Target, an SGNH/GDSL hydrolase family protein from an unclassified Novosphingobium: MTACIDLGDSIADGVHAAGPGCLNLAHKGWSSARWYARYRTTRIEADRVVISLGSNDRGIDTAPQIEAIRAQIEAARVVWIIPACNARAARAVETLAARYGDATLRIRSLSPDRVHPTGREYRRLARRIDFLANSY

Starting design, a 91-residue minibinder: SVRREVREKLEAILKQLEKSPVTYDNAKKALYKIEATFDFADQNDLLDDKGKELADDLEDIIEEVEEKKVSPEEAKKKIIKLLNKAIKAFQ

Folding the sequences together gives this model.
């Protein structure tokens, strides 16, 4: 059984790089639809799953995509990183997480591109994920 | 209120830290709980400019402690100072 999985887009990849060596299913630049198309027949099972999706969802509806993705997941802990650059996607993530009782984390500090966390912020997010995973 | 809940969480962390042995582990426990409390405040839109400044100070202390650049005693002093400022900020 896999201990942890990081999945989604470049932000999940950055959290993965700052984290404890989880299985990396993150792909830079991918939309939620692209991620789902690649992994739609893959069962996602782990003790914890970290998800970042929606930052690249230009011209698509994030909600049905992340709903389909979440349905593939069997995990004790699911943590979503809320996209800072796409308000519609952010609302879809918050709504879905609330429905499943998943945790969410906001990005507090952005790089100059206004999409990606700073290096310090990636470390903070990784630390917060570990804290949430160790809370009963 | 949510604002009172934030203040009460910070007060509880302070009380626990003051009771605890002076160790890196206890300093880190306090720091990570403060960090979680600031995220809770942020999710409830209670983190204003002053709160964001305190959050930056918190990250500085966490880095110093994790890299063992300060003693556990110095860490405790810094954490207490931060907590007192934060508790006042959420009055």
């Amino acid at each position: 059984m896999t201990a942890c999985i990081d999945l989604g887009d470049s932000i999940a990849d950055g959290v993965h790089a700052a984290g404890p060596g989880c299985l990396n299913l993150a792909h830079k630049g991918w939309s939620s639809a692209r991620w789902y198309a690649r992994y739609r027949t893959t069962r996602i099972e782990a003790d914890r799953v970290v998800i970042s999706l929606g930052s690249n969802d230009r011209g698509i509806d994030t909600a049905p995509q992340i709903e389909a993705i979440r349905a593939q997941i069997e995990a004790a802990r699911v943590v979503w990183i809320i996209p800072a650059c796409n308000a519609r996607a952010a609302r879809a993530v918050e709504t879905l997480a609330a429905r499943y009782g998943d945790a969410t984390l906001r990005i507090r500090s952005l790089s100059p591109d206004r999409v990606h966390p700073t290096g310090r912020e990636y470390r903070r997010l990784a630390r917060r994920i570990d804290f949430l995973a160790n809370s009963y | 209120s949510v604002r009172r809940e934030v203040r009460e969480k910070l007060e509880a962390i302070l009380k626990q830290l003051e009771k605890s042995p002076v160790t890196y582990d206890n300093a880190k426990k306090a720091l990570y709980k403060i960090e979680a409390t600031f995220d809770f405040a942020d999710q409830n839109d209670l983190l204003d400019d002053k709160g964001k400044e305190l959050a930056d100070d918190l990250e500085d202390i966490i880095e110093e402690v994790e890299e063992k650049k300060v003693s556990p005693e110095e860490a405790k002093k810094k954490i207490i100072k931060l907590l007192n400022k934060a508790i006042k900020a959420f009055q």

The site on the target is rich in arginine. R120, R123, R124, R127 and R128 lie on a helix, while R106 and R108 sit in a loop after the strand residues T104 and L105. Beyond the helix, a loop carries F131, A133, N134, S135 and Y136. Every target residue discussed here is numbered above 100, and all lower numbers belong to the binder, which meets the site mainly through its helices 2 and 3.

The structures and the changes in binding described below all come from computation, and none has been measured. Each variant is made from the current lead and compared with it, beginning with the starting design.

D39→W, in helix 2, is predicted to weaken binding. The aspartate forms salt bridges with target R108, R124 and R128. Tryptophan lies against R127, R128 and F131 but has no charge to offer them, and the hydrogen bonds from binder D42 to R106 and from Q43 to T104 also disappear. The added packing apparently cannot repay the lost polar interactions.

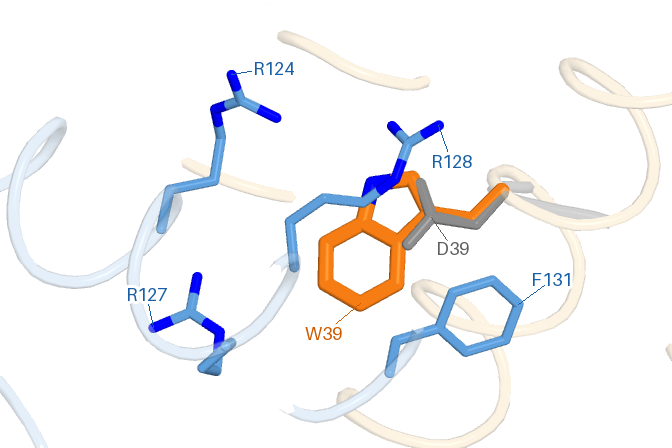
D39→W with the old binder laid onto the new pose, showing the old side chain in gray, the new one in orange and target R124, R127, R128 and F131 in blue. In every panel, a dashed line is a polar contact in that particular model; the description keeps to bonds found in a majority of the models.

F38→K, also in helix 2, is computed to be strongly unfavorable. The phenylalanine only grazes target R108, and the lysine variant cannot be placed reliably on the target, so contacts do not explain the result. The ring may support the binder's own fold, or a positive charge may be unwelcome so near the arginines.

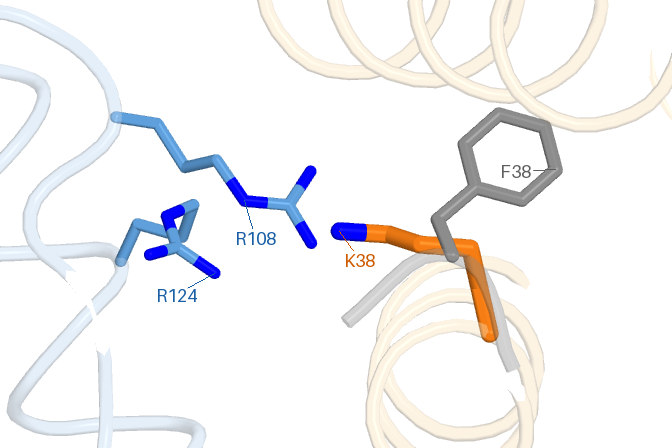
F38→K beside target R108 and R124.

In helix 3, A55→Q is predicted to be highly deleterious. Alanine makes only glancing contact with target R108, and no dependable complex emerges with glutamine. One possibility is that this corner has little room for a longer side chain.

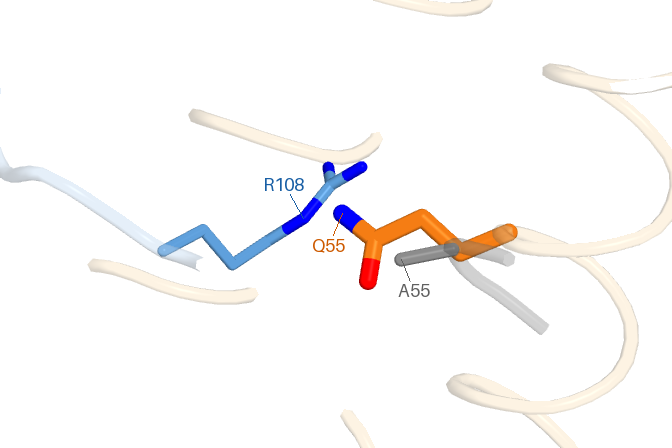
A55→Q next to target R108.

Q43→K, near the end of helix 2, is predicted to strengthen binding. The glutamine hydrogen-bonds to the backbone of target T104 and uses its own backbone to bond with R106. Lysine keeps both interactions and adds a hydrogen bond to the T104 side chain. Its length and terminal amine probably suit this uncharged, polar edge of the site. The K43 variant becomes the current lead.

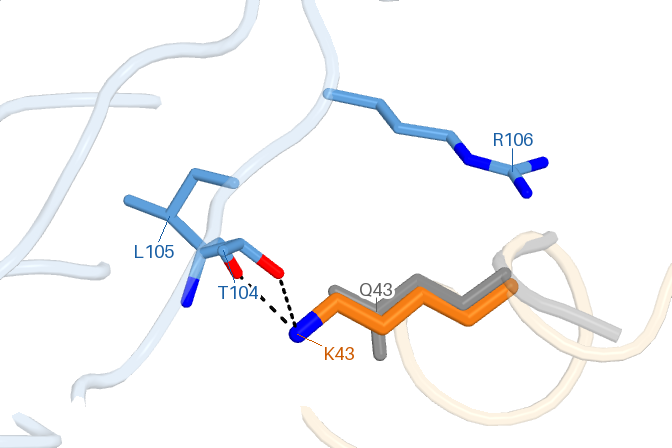
Q43→K with target T104, L105 and R106.

A36→F, in helix 2, is predicted to weaken binding sharply. Alanine rests against target F131, whereas the phenylalanine variant has no trustworthy bound arrangement. A methyl group that already reaches the target suggests a close fit, which a large ring could obstruct.

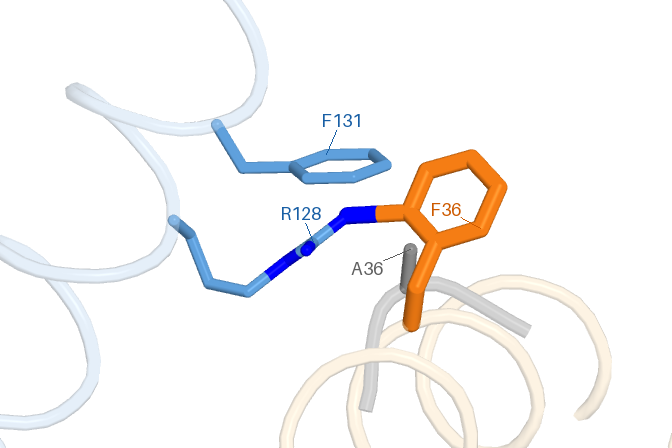
A36→F near target R128 and F131.

A turn earlier in that helix, K33→H is predicted to be beneficial. Both side chains contact target F131, and with histidine present, binder D42 also settles against R108. A mostly neutral ring may be a better neighbor for phenylalanine, and it removes a positive charge from a binder facing a positive surface. H33 joins K43 in the current lead.

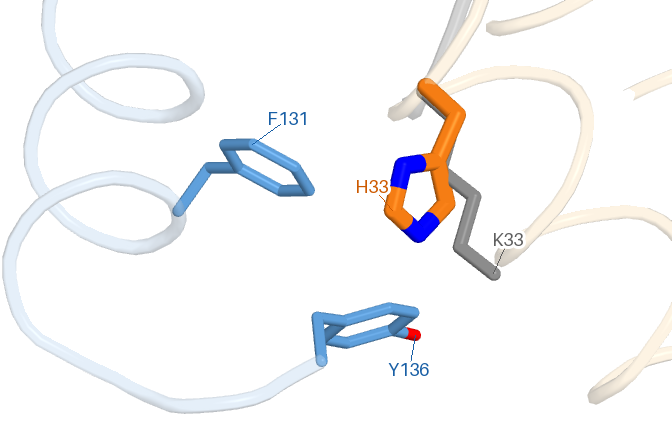
K33→H with target F131 and Y136.

Y32→W, in helix 2, is computed to be highly unfavorable. Tyrosine lies against target R127 and F131, but tryptophan retains only F131. Binder H33 and A36 lose their contacts with F131, E35 trades its salt bridge to R127 for bridges to R108 and R124, and E59 gains one to R108. The larger ring seems to shift the interface, and the new salt bridges do not make up the difference.

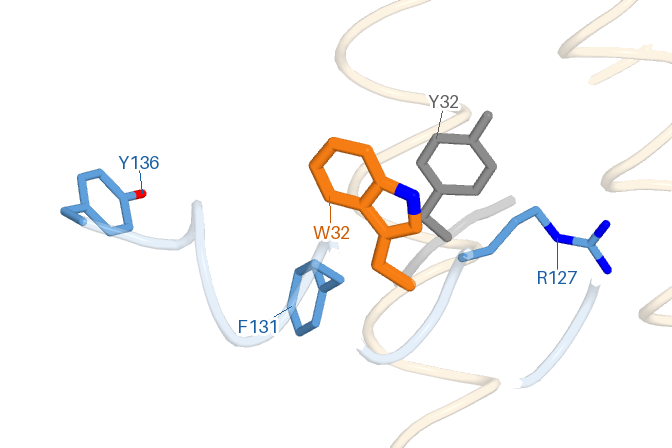
Y32→W among target R127, F131 and Y136.

The helix 3 replacement E63→Y is predicted to weaken binding greatly. Glutamate pairs with target R120 and R123, while tyrosine finds no lasting partner. Binder D42 also stops resting on R108. This end of the target helix appears to call for a negative charge, which a tyrosine hydroxyl cannot supply.

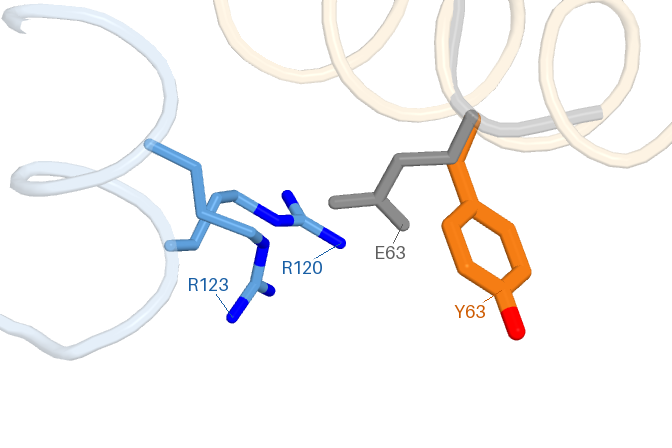
E63→Y opposite target R120 and R123.

E35→D, in helix 2, is computed to be favorable. Glutamate forms a salt bridge with target R127 and leans on R128. Aspartate preserves these, adds salt bridges to R108 and R124, packs against R124 and hydrogen-bonds to R108 through its backbone. Elsewhere, binder A55 gains packing with R108 as D42 loses it, and A36 leaves F131. Since the charge is unchanged, the likely advantage is geometric: a side chain shorter by one methylene places the carboxylate where the surrounding arginines can share it. D35 is carried forward.

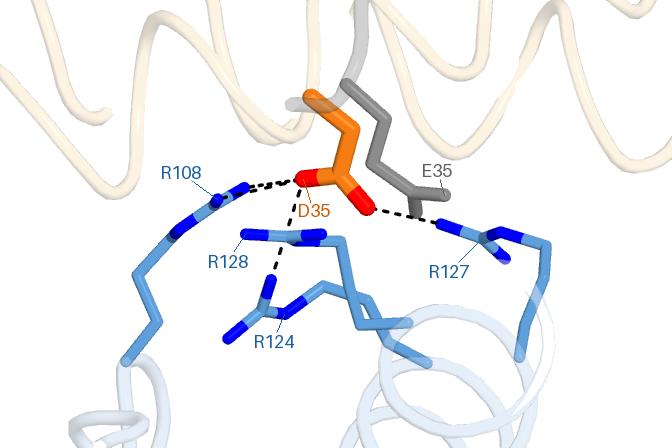
E35→D among target R108, R124, R127 and R128.

E59→R, in helix 3, is predicted to be strongly deleterious. The glutamate lies along target R120 and R124 and forms a salt bridge with R127. Arginine still touches R120 but brings like charges together. Binder D35 loses its own bridge to R127 and A55 loses contact with R108, although E66 now pairs with R127. Replacing attraction with repulsion is the probable cause.

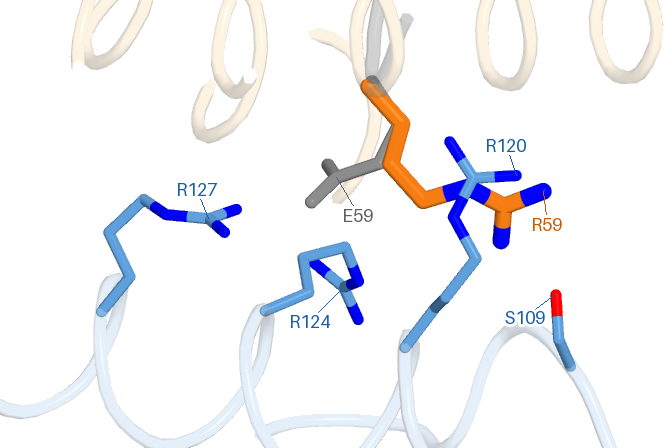
E59→R with target S109, R120, R124 and R127.

Y32→A is predicted to weaken binding severely. It removes the helix 2 ring that contacts target R127 and F131, and the binder's position becomes uncertain. With both a larger and a much smaller residue faring badly, the size and shape of tyrosine seem well matched to this spot.

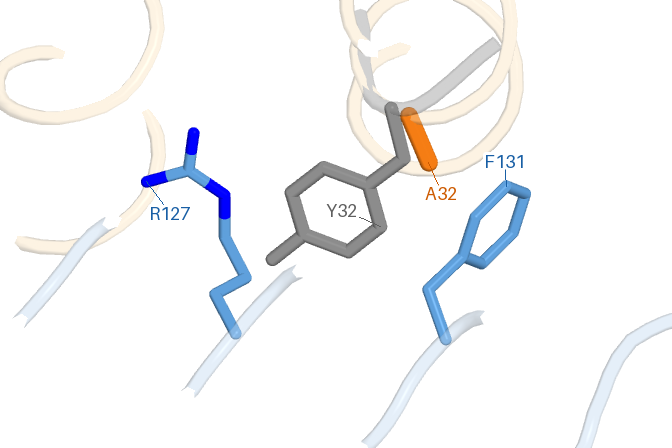
Y32→A near target R127 and F131, with the variant laid onto the earlier design's pose.

The combination Q16→K/H33→F/I62→V is predicted to strengthen binding. In helix 1, Q16 has no persistent target contact, but lysine reaches target Y136. In helix 2, phenylalanine extends the histidine's contact with F131 along A133, N134, S135 and Y136. In helix 3, valine rests on R127 as isoleucine does. Binder I13 also gains contact with Y136, and A36 with N134. Broader packing against the target's terminal loop is a plausible explanation, though no single replacement can be given the credit. All three enter the current lead.

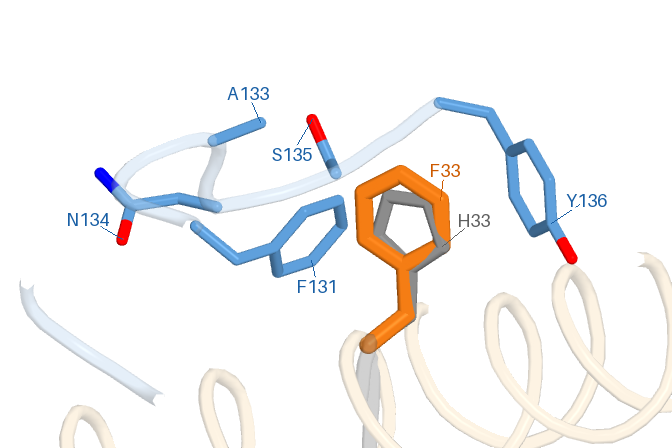
H33→F along target F131, A133, N134, S135 and Y136.

The combination D42→W/K43→Y/D60→W is computed to be very unfavorable. In helix 2, W42 packs against target R106 in place of the aspartate's backbone hydrogen bond. Y43 keeps the packing that lysine now makes with R106 and bonds to that residue's backbone, but gives up the hydrogen bonds to T104. In helix 3, W60 merely brushes R120, where aspartate forms a salt bridge. Binder I13 and K16 also lose Y136, and F33 loses A133. Trading charged groups for bulky rings appears costly, but the individual effects cannot be separated.

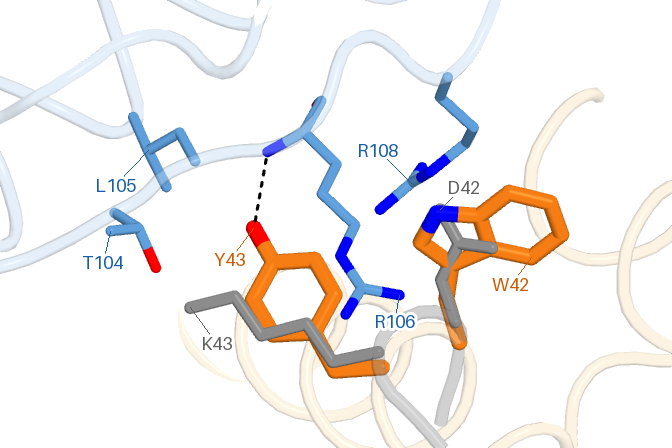
K43→Y and D42→W with target T104, L105, R106 and R108.

F38→W, in helix 2, is predicted to be neutral. Tryptophan makes fuller contact with target R108 than phenylalanine does, while binder A55 loses R108 and I13 loses Y136, so gains and losses may cancel. Set beside the lysine variant, this suggests that position 38 prefers a large nonpolar ring without being particular about which. The current lead keeps F38.

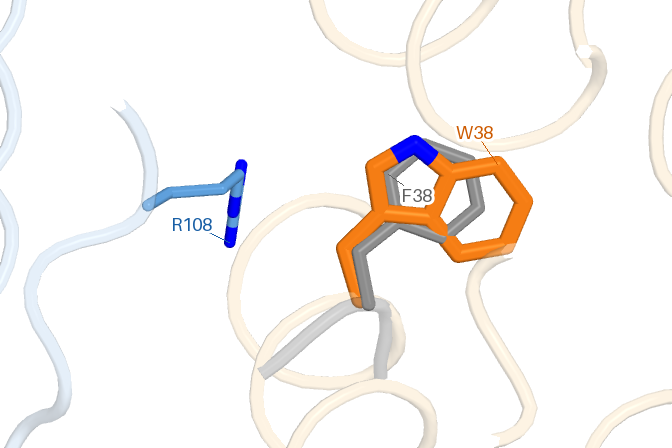
F38→W next to target R108.

D35→E, which restores the starting residue in helix 2, is predicted to be deleterious. Glutamate holds only the salt bridge to target R127, giving up the aspartate's contacts with R108, R124 and R128. Binder D42 gains a bridge to R108, D39 packs against R128 and A36 returns to F131, but I13 and K16 lose Y136 and F33 loses A133. The comparison favors aspartate in both backgrounds, which supports the idea that length matters here.

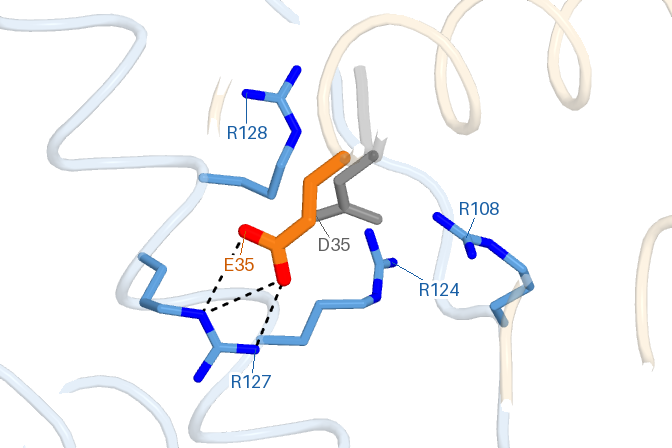
D35→E among target R108, R124, R127 and R128.

F33→Y is predicted to leave binding essentially unchanged. From helix 2, tyrosine covers target F131, A133, S135 and Y136 as phenylalanine does, missing only N134. The shared ring probably does the work, with the hydroxyl adding no evident benefit, and F33 stays.

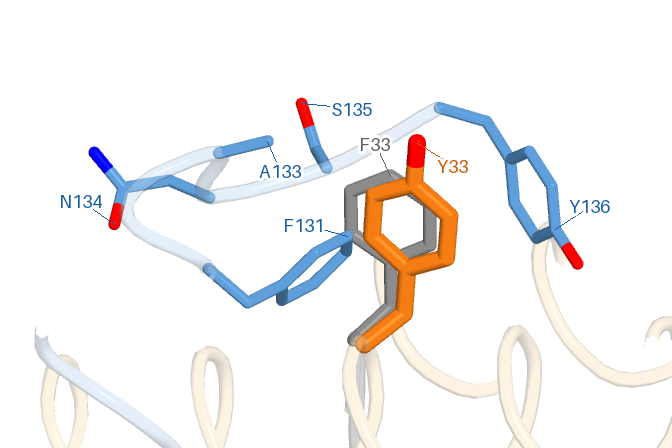
F33→Y along target F131, A133, N134, S135 and Y136.

In helix 3, E59→T is computed to be unfavorable. Threonine still touches target R120 but lacks the glutamate's packing with R124 and salt bridge to R127. Binder E66 picks up R127, yet D35 loses its bridge to that arginine, E63 loses R123 and A36 loses N134. The penalty is smaller than for arginine, as might be expected when a useful charge is removed rather than reversed.

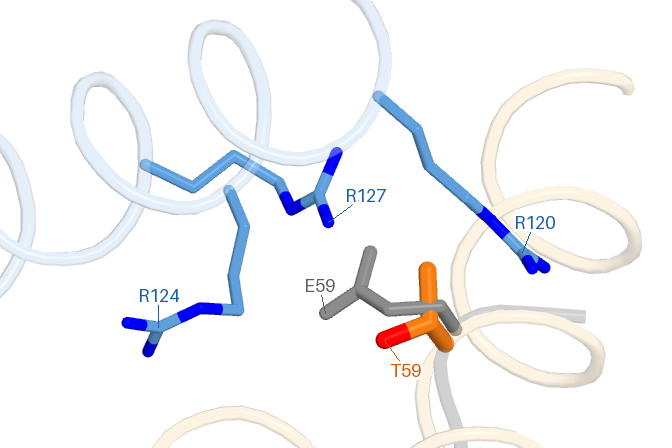
E59→T opposite target R120, R124 and R127.

Together, I13→V/E59→I/V62→A are predicted to weaken binding. In helix 1, valine loses the isoleucine's contact with target Y136. In helix 3, I59 preserves packing with R120 and R124 but cannot form the salt bridge to R127, while A62 still touches R127. Binder Y32 moves from R127 to R128, D35 gains a bridge to R128 and K29 meets F131, as F33 loses F131 and A133. The result fits a need for negative charge at position 59, though the other replacements may contribute.

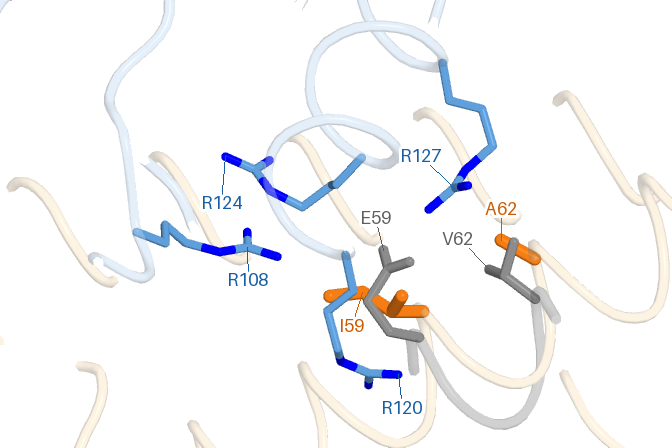
E59→I and V62→A with target R108, R120, R124 and R127.

The best design overall carries Q16→K/K33→F/E35→D/Q43→K/I62→V. It is predicted to bind much more strongly than the starting design, and its interface is modelled with confidence.

Final design: SVRREVREKLEAILKKLEKSPVTYDNAKKALYFIDATFDFADKNDLLDDKGKELADDLEDIVEEVEEKKVSPEEAKKKIIKLLNKAIKAFQ

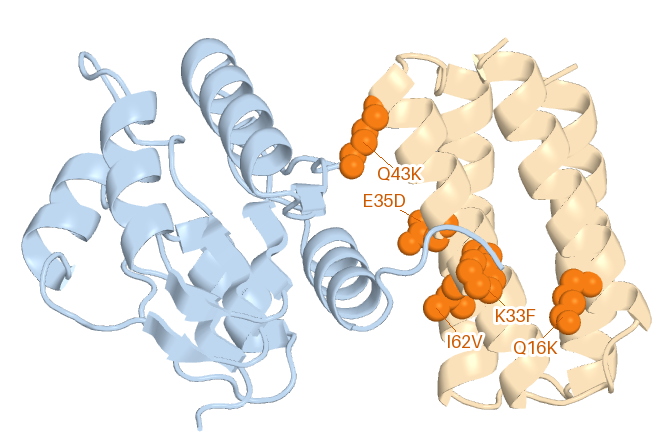
The whole final complex, with the target in pale blue, the binder in pale orange and the side chains that differ from the start as orange spheres.

The predictions favor a binder that meets this target's arginines with well-placed acids. At the center, binder D35 and D39 share target R108 and R124 and extend to R127 and R128, with aspartate preferred over glutamate at 35. Along helix 3, E59 pairs with R127 and E63 with R120 and R123. D60 also pairs with R120, though its contribution is not tested alone.

Beside this charged patch, the predictions favor tyrosine at binder position 32, against target R127 and F131, and phenylalanine or tyrosine at 33, along the loop from F131 to Y136. Lysine at 43 suits hydrogen bonding to target T104, and position 38 accepts phenylalanine or tryptophan. K16 and V62 belong to the best design, but their separate value is unknown.

The changes to avoid, on these predictions, are replacing the acids at binder positions 39, 59 and 63, putting a positive charge at 38 or 59, exchanging Y32 for a larger or much smaller residue, and crowding the alanine positions 36 and 55 with bigger side chains.